The target was an anti-sigma factor antagonist from Pseudonocardia: MSSHPEPLHLDVGTEADGRPRVTVRGELSYITAPAVDEQLRALPGPGPGHGGADVVIDLAEVSFCDSSGLAALLSAHRRTSRRGGTVVLRSPQGPMRRILRLTGVEVLFEIEETHAADLDAAAGSQA

The starting binder was a nanobody: EVQLVESGGGVVQPGGSLRLSCVASRIIFSLRDMAWYRQTPGNQRDWLATILYDGVTFYADSVKGRFTVSRDNAKNTVYLQMNSLRPEDTALYYCRDTTFRYWGQGTLVTVSS

The two are predicted to dock like this:
């Protein structure tokens, strides 16, 4: 297999509570991070009926992340913070989860697992 | 986990001033962006002001020119200086680390004659 990067796919949606959501599929890397950053900048800002500028970034389908990808997430955090909002990172998997933990950057984000209650009901009691 | 404690609320007359404080713990405060909100009964919390980790500030139009947000990283504290207070500023005031969606108890500001 050549070192050909995976295509980036971005889907824009809305959470049931009205927060905008961007779903990222593929690699979040030096090559692809600018497109993610552009999409995040294009999301609607606060308005009537919004609880600030909170944003969900769904990372469940991200297969690779490097320092440029991480910088894009940090830029989104900083931009969202300007209006008092929170960036929620949903379901980071594999390499993404590892880089967030090892760099300590996870302390800047609210991390949400879509399957936390379903992964193991007994896991919640195991602690 | 972040702990935020708001204080400095009280009763003031219209036209008065008040300074709110929010002390943060269990974080590297110098790296955090902090915001102030307020809430009246039956309504959503309204964003008022943000101060970024590097001191850059942003304000809602409703308070621009009257409220000033500031930070003291040595004390892990963010402040909201409120001048020219009006009865409509009566609310429960909250600070927030923009990383999290948690809300504390807040500090009550009452502006009345």
């Amino acid at each position: 297999m050549s070192s050909h990067p995976e295509p980036l796919h971005l889907d824009v949606g809305t959470e049931a509570d009205g927060r905008p959501r961007v779903t990222v599929r593929g690699e979040l890397s030096y090559i692809t991070a600018p497109a993610v950053d552009e999409q995040l900048r294009a999301l609607p800002g606060p308005g009537p009926g919004h609880g600030g500028a909170d944003v969900v970034i769904d990372l469940a389908e991200v297969s690779f992340c490097d320092s440029s990808g991480l910088a894009a997430l940090l830029s989104a955090h900083r931009r969202t913070s300007r209006r008092g909002g929170t960036v929620v990172l949903r379901s980071p998997q594999g390499p993404m989860r590892r880089i967030l933990r090892l760099t300590g950057v996870e302390v800047l984000f609210e991390i949400e697992e879509t399957h936390a209650a379903d992964l193991d009901a007994a896991a919640g009691s195991q602690a | 986990e972040v702990q935020l404690v708001e204080s400095g609320g009280g009763v003031v007359q219209p036209g008065g001033s008040l300074r709110l404080s929010c002390v943060a713990s269990r974080i590297i405060f110098s790296l955090r962006d902090m915001a102030w909100y307020r809430q009246t009964p039956g309504n959503q919390r309204d964003w008022l002001a943000t101060i970024l980790y590097d001191g850059v500030t942003f304000y809602a139009d409703s308070v621009k020119g009257r409220f000033t947000v500031s930070r003291d990283n040595a004390k892990n504290t963010v402040y909201l200086q409120m001048n020219s207070l009006r009865p409509e500023d009566t609310a429960l005031y909250y600070c927030r680390d923009t990383t999290f969606r948690y809300w504390g108890q807040g500090t009550l500001v009452t502006v009345s004659s």

The site ran from a target helix bearing H77, R78, S81 and R82, through a loop at G84, to T86 and the neighboring stretch from V107 to E110. The nanobody's CDR2 faced the helix, CDR3 lay along T86 and E110, CDR1 touched S81 and V107, and framework residues Y37 and W47 met the target around G84.

All structures and binding effects here were computed, not measured in a lab. Each variant was built on the baseline, the best design up to that point. Numbering is sequential along each chain, with no antibody scheme. Mutated residues are the binder's, and the partners they touch are the target's.

## Variant 1: F58S/T99S

F58 in CDR2 rested against R82, while T99 in CDR3 touched L108 and F109 and hydrogen-bonded to the backbone of L108 and E110. With F58S/T99S, predicted affinity was much higher, and this became the baseline. S58 hydrogen-bonded to the R82 backbone, and S99 stayed against L108. Binder W47 and L52 gained contacts too, so smaller side chains may have allowed a closer fit.

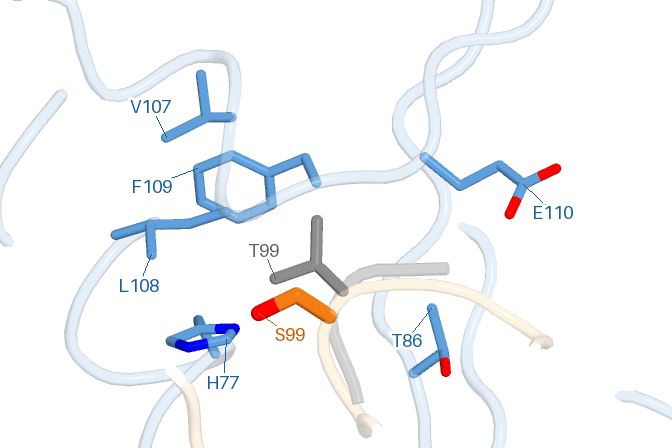
T99S near target L108, F109 and E110, with the old side chain gray, the new one orange and target residues blue. The close-ups each come from a single predicted structure, whose polar contacts are dashed; the text counts only contacts that most of the models share.

## Variant 2: L52F/V56D

In CDR2, L52 lay against R78, S81 and R82, and V56 only grazed the arginines. As modeled, L52F/V56D enhanced binding, and both mutations were kept. F52 covered the same residues, while D56 formed salt bridges with R78 and R82. An acid suits this positive patch, though the ring may also have contributed.

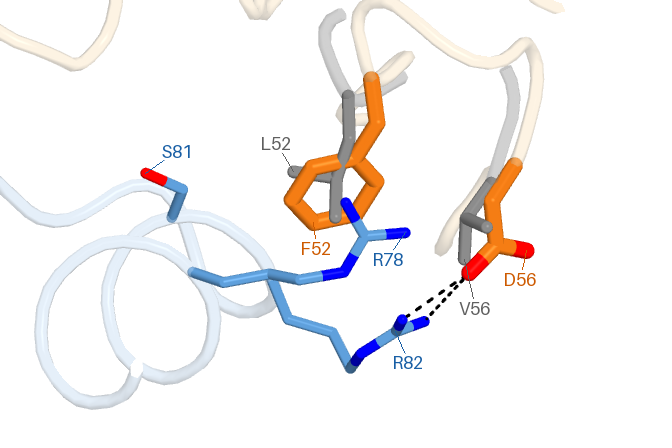
L52F/V56D with target R78, S81 and R82.

## Variant 3: T50F/D54F

T50 sat against S81 and hydrogen-bonded to its backbone, and D54, also in CDR2, formed a salt bridge with R78. There was reason to expect much weaker binding from T50F/D54F. No reliable pose emerged. Phenylalanine can supply neither polar interaction, and it may have been too bulky at 50.

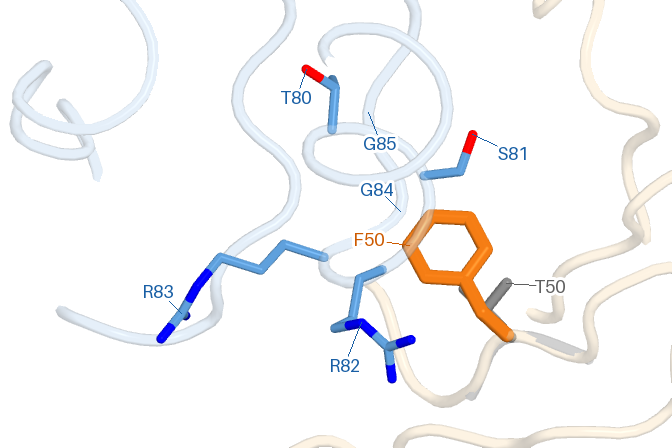
T50F overlaid on the baseline pose, near target S81, R82 and G84.

## Variant 4: F52Y/D54Q

F52 lay across R78, S81 and R82, beside the salt bridge from D54 to R78. The F52Y/D54Q variant was predicted to bind far more loosely. It could not be placed with confidence, leaving the added hydroxyl and the longer, uncharged glutamine both under suspicion.

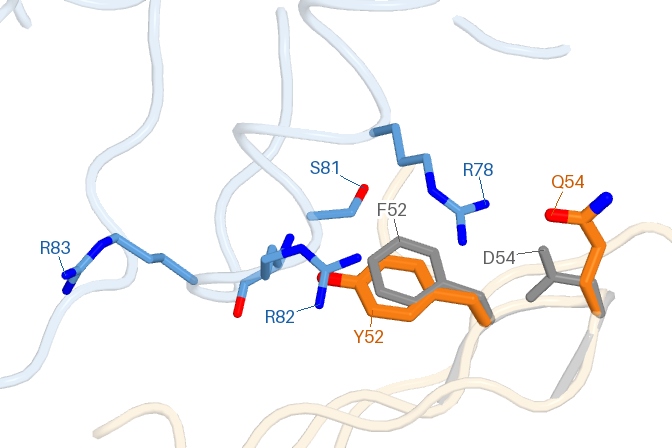
F52Y/D54Q overlaid on the baseline pose, with target R78, S81 and R82.

## Variant 5: D33I/R96H

D33 in CDR1 hydrogen-bonded to H77, and R96 in CDR3 to T86 and the G84 backbone. The D33I/R96H change badly hurt predicted binding. I33 leaned on H77 and S81 but could not hydrogen-bond through its side chain, and H96 hardly reached G84 or T86. Losing those polar links was the likely cost.

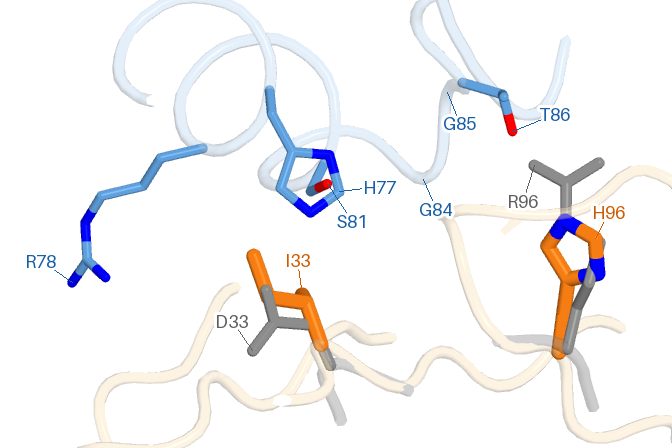
D33I/R96H with target H77, S81, G84 and T86.

## Variant 6: D54T/R96P

D54 paired with R78, while R96 reached T86 and the G84 backbone. For D54T/R96P, the computed interface bound far worse. The pose shifted, with T54 only brushing R78 and P96 making no lasting contact. Besides lacking arginine's reach, proline may have distorted the base of CDR3.

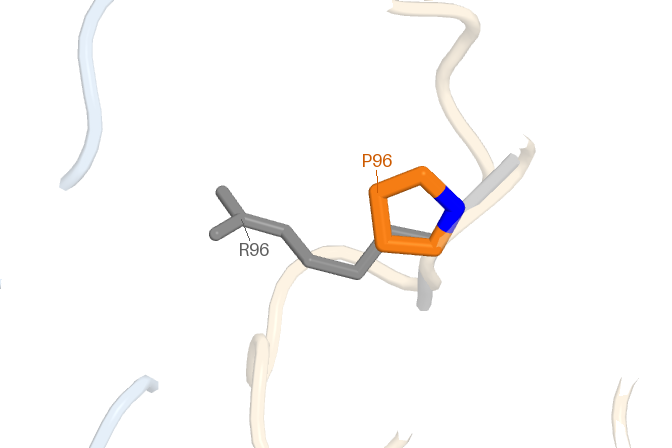
R96P, with the old binder overlaid on the new pose and no target residue near enough to draw.

## Variant 7: D54I/T98D

D54 bridged to R78, and T98 in CDR3 hydrogen-bonded to S81 and, through its backbone, T86. The predicted affinity of D54I/T98D was far below the baseline's. No dependable pose was found. Isoleucine offered R78 no polar partner, and aspartate may have put a charge somewhere too enclosed for it.

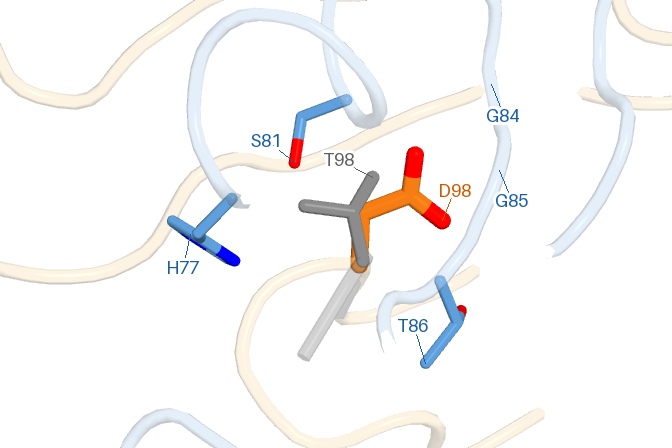
T98D overlaid on the baseline pose, near target H77, S81 and T86.

## Variant 8: F52T/Y53F

F52 covered R78, S81 and R82, while its neighbor Y53 skimmed R78. In the model, F52T/Y53F severely impaired binding. Neither new residue kept steady contact, and binder D54 and D56 both lost their salt bridges to R78. A large side chain at 52 may help hold that arginine against the acids.

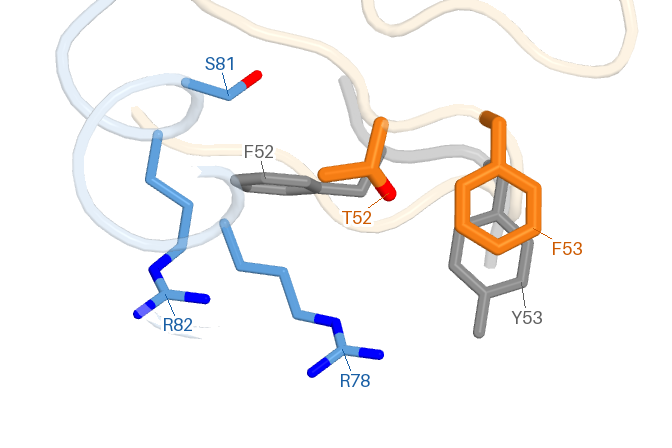
F52T/Y53F with target R78, S81 and R82.

## Variant 9: F52L/D54N

F52 spanned R78, S81 and R82, and D54 paired with R78. F52L/D54N was expected to leave binding neither stronger nor weaker, so the baseline stayed. L52 touched only R82, N54 had no stable contact, and binder D56 let go of R78. However, binder D33 picked up a salt bridge to R78, which may have compensated. Asparagine also closely preserves aspartate's shape.

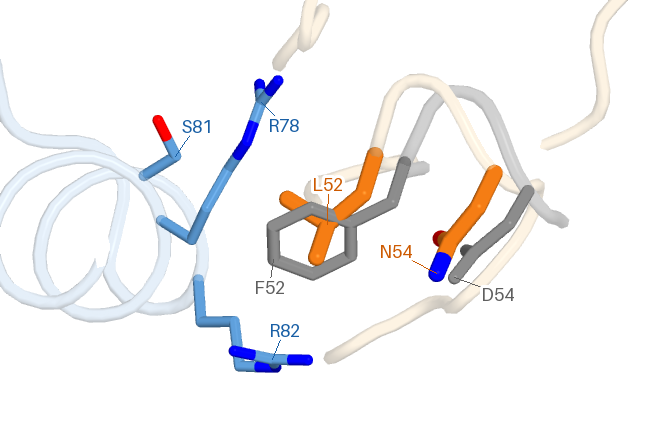
F52L/D54N with target R78, S81 and R82.

## Variant 10: F100W/R101H

In CDR3, F100 rested on F109 and E110. R101 touched T86 and formed a salt bridge with E110, despite the like charge of target R19 nearby. F100W/R101H was predicted to bind more loosely. W100 made only glancing contacts, and H101 hydrogen-bonded to E110 and the target's own D54. Those bonds probably did not make up for the lost salt bridge and packing.

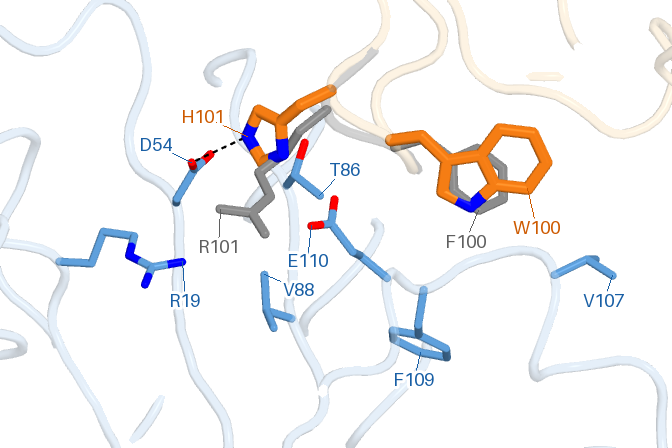
F100W/R101H with target D54, T86, F109 and E110.

## Variant 11: R32Y/D54Q

R32 in CDR1 hydrogen-bonded to the V107 backbone, and D54 bridged to R78. The R32Y/D54Q change sharply reduced predicted binding. The pose was too uncertain to interpret. D54Q had fared similarly alongside F52Y, which pointed toward glutamine without clearing R32Y.

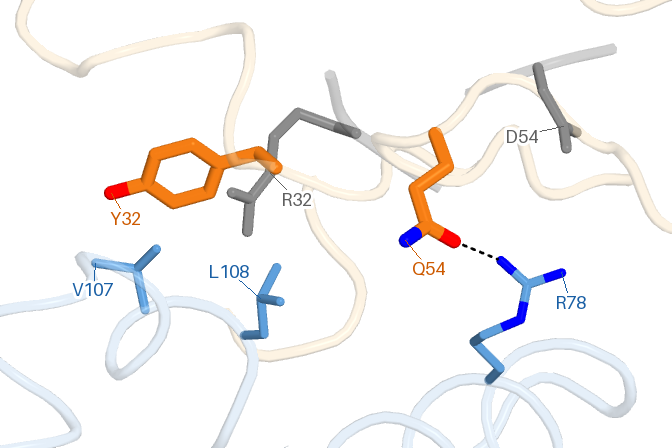
R32Y/D54Q with target R78, V107 and L108.

## Variant 12: R32Q/D54E

Here too, the old contacts were R32 to the V107 backbone and D54 to R78. For R32Q/D54E, the modeled interface bound much worse. No trustworthy pose appeared, even though glutamate kept the negative charge. Its extra length may have fitted poorly, or losing R32 may have been enough.

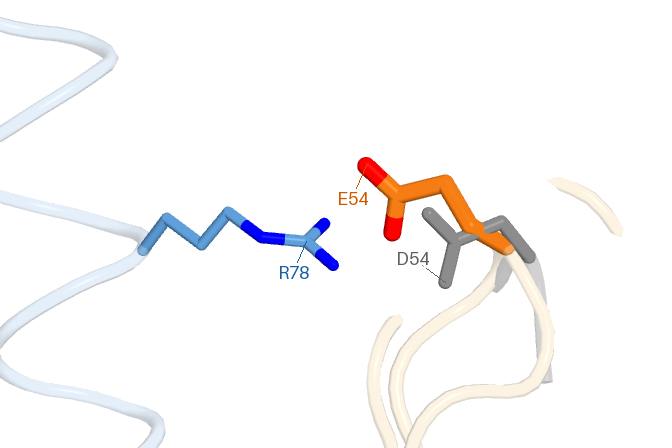
D54E overlaid on the baseline pose, beside target R78.

## Variant 13: F52L/S99R

F52 lay on R78, S81 and R82, while S99 touched L108 and hydrogen-bonded to the backbone of L108 and E110. Predicted affinity was lower with F52L/S99R. L52 kept the same partners, but R99 moved to V107 and F109, and binder R96, T98 and F100 each lost contact with a partner. Since F52L had been tolerated alongside D54N, arginine unsettling CDR3 seemed the likelier cause.

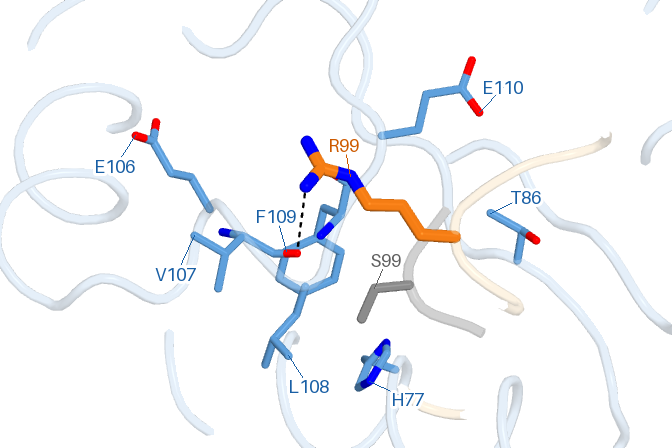
S99R with target V107, L108, F109 and E110.

## Variant 14: D33S/A35L

In CDR1, D33 hydrogen-bonded to H77, and A35 had no consistent contact. As modeled, D33S/A35L enhanced binding, making it the new baseline. S33 kept the bond to H77, and L35 reached G84, whose lack of a side chain plausibly left room for leucine. The pose shifted, bringing binder F52 and Y53 against H77, while binder R32 and R96 gave up their hydrogen bonds to the target backbone.

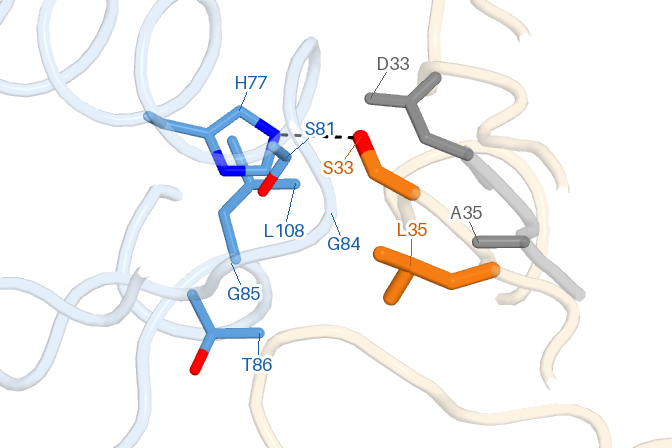
D33S/A35L with target H77, S81 and G84.

## Variant 15: S33R/F100T

S33 hydrogen-bonded to H77, and F100 no longer touched the target steadily. There was reason to expect weaker binding from S33R/F100T. R33 bonded to S81, T86 and the G85 backbone, and T100 to E110, but the pose moved and binder F52 and Y53 left H77. The long arginine may have gained its bonds at the expense of that aromatic packing.

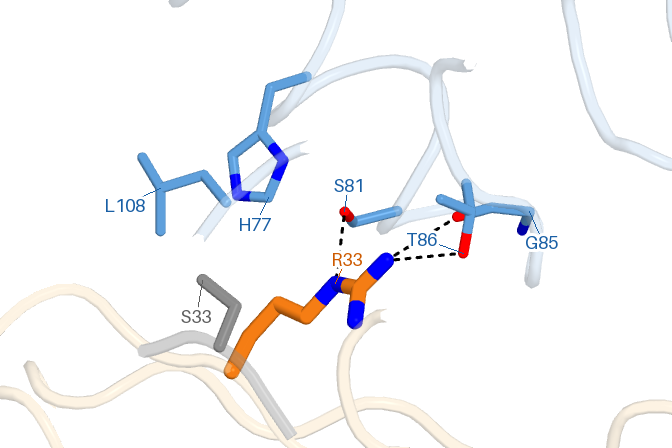
S33R with target H77, S81, G85 and T86.

## Variant 16: F52Y/D54K

F52 now covered H77 as well as R78, S81 and R82, and D54 still paired with R78. F52Y/D54K was predicted to bind far more loosely. No convincing pose was found. Lysine would be expected to repel R78, although tyrosine at 52 may have shared the blame.

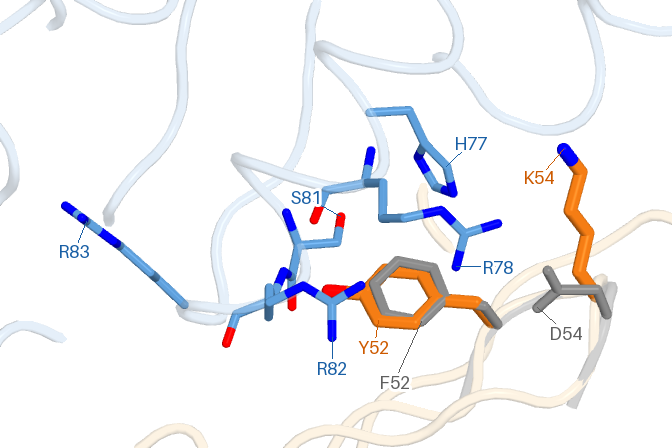
F52Y/D54K overlaid on the baseline pose, with target H77, R78, S81 and R82.

## Variant 17: D56T/S58E

D56 bridged to R78 and R82, and S58 nestled against R82, hydrogen-bonding to its backbone. The D56T/S58E change greatly hurt predicted binding. The complex had no well-defined pose. CDR2 kept its net charge, so the acid's placement, or a small hydrogen-bond donor at 58, probably mattered more than the total.

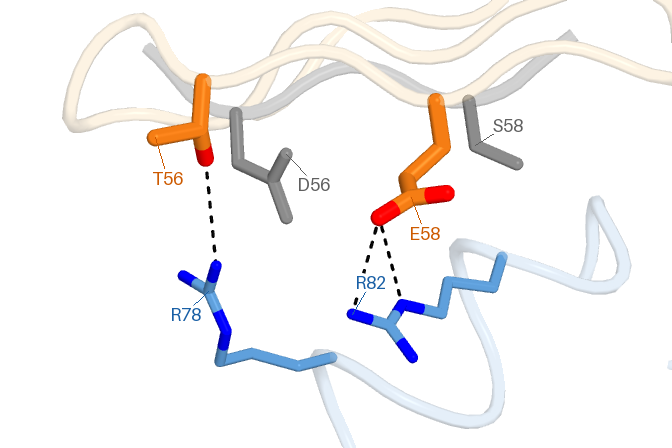
D56T/S58E with target R78 and R82.

## Variant 18: S33D/Y53R

S33 hydrogen-bonded to H77, while Y53 lay against H77 and L108 and hydrogen-bonded to R78. For S33D/Y53R, the computed interface bound about as well as before, and the baseline was kept. D33 bonded to H77, R53 touched only L108, and binder F52 slipped off H77. The contacts did not explain why those losses cost so little.

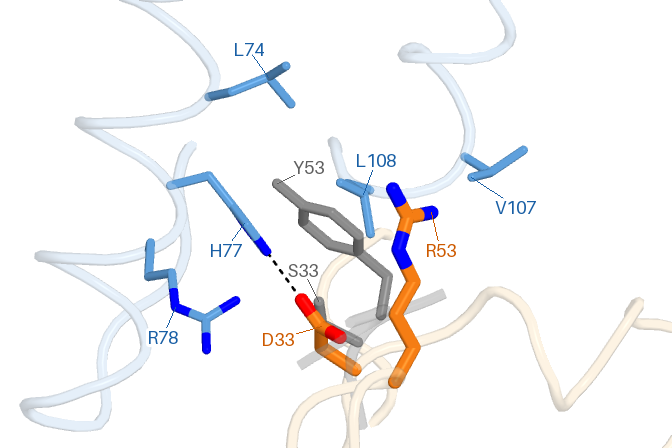
S33D/Y53R with target H77, R78 and L108.

## Variant 19: F52L/S58F

F52 covered H77, R78, S81 and R82, and S58 held the R82 backbone. Predicted affinity was far lower with F52L/S58F, which restored two starting residues. No reliable pose emerged. Leucine at 52 had appeared in milder outcomes, and replacing F58 had been part of the first large gain, so bulk at 58 was the stronger suspect.

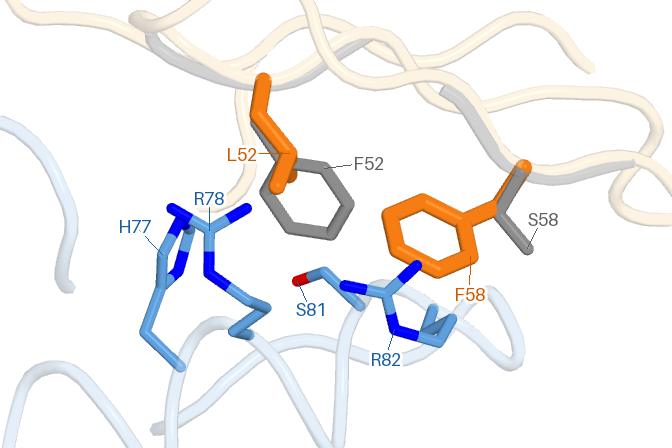
F52L/S58F overlaid on the baseline pose, with target H77, R78, S81 and R82.

## What this target wants

The best design was variant 14, carrying D33S/A35L/L52F/V56D/F58S/T99S, with a confidently modeled interface and far better predicted binding than the start: EVQLVESGGGVVQPGGSLRLSCVASRIIFSLRSMLWYRQTPGNQRDWLATIFYDGDTSYADSVKGRFTVSRDNAKNTVYLQMNSLRPEDTALYYCRDTSFRYWGQGTLVTVSS

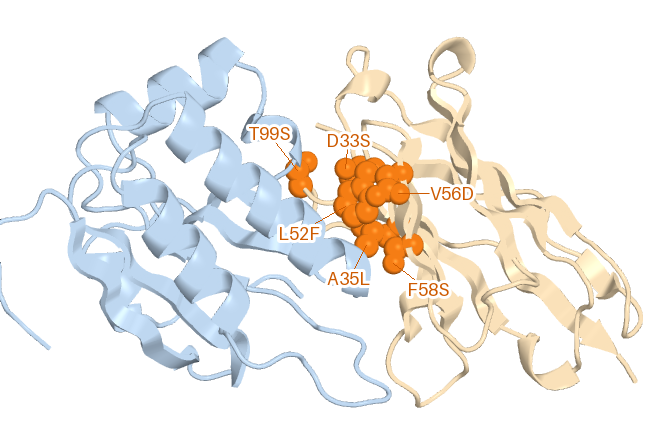
The whole final complex, with the target pale blue, the binder pale orange and side chains that differ from the start as orange spheres.

Mutations always came in pairs, so preferences at single positions remain inferences. The predictions favored a CDR2 that met target R78 and R82 with aspartates at 54 and 56, laid phenylalanine across the helix at 52, and kept small hydroxyl side chains at 50 and 58 to bond with its backbone. Binder D54 was replaced without predicted loss only by asparagine, when another acid took over R78.

In CDR1, they favored serine or aspartate at 33 for target H77, leucine at 35 against target G84, and retaining R32 beside target V107. In CDR3, they favored R96 reaching target T86, small polar residues at 98 and 99, and R101 pairing with target E110.

The predictions argued against bulk at binder positions 50, 58 and 99, threonine or tyrosine at 52, hydrophobic or positive residues at 54, and shortening the arginine at 96. They also gave little reason to chase new hydrogen bonds at the cost of packing around target H77.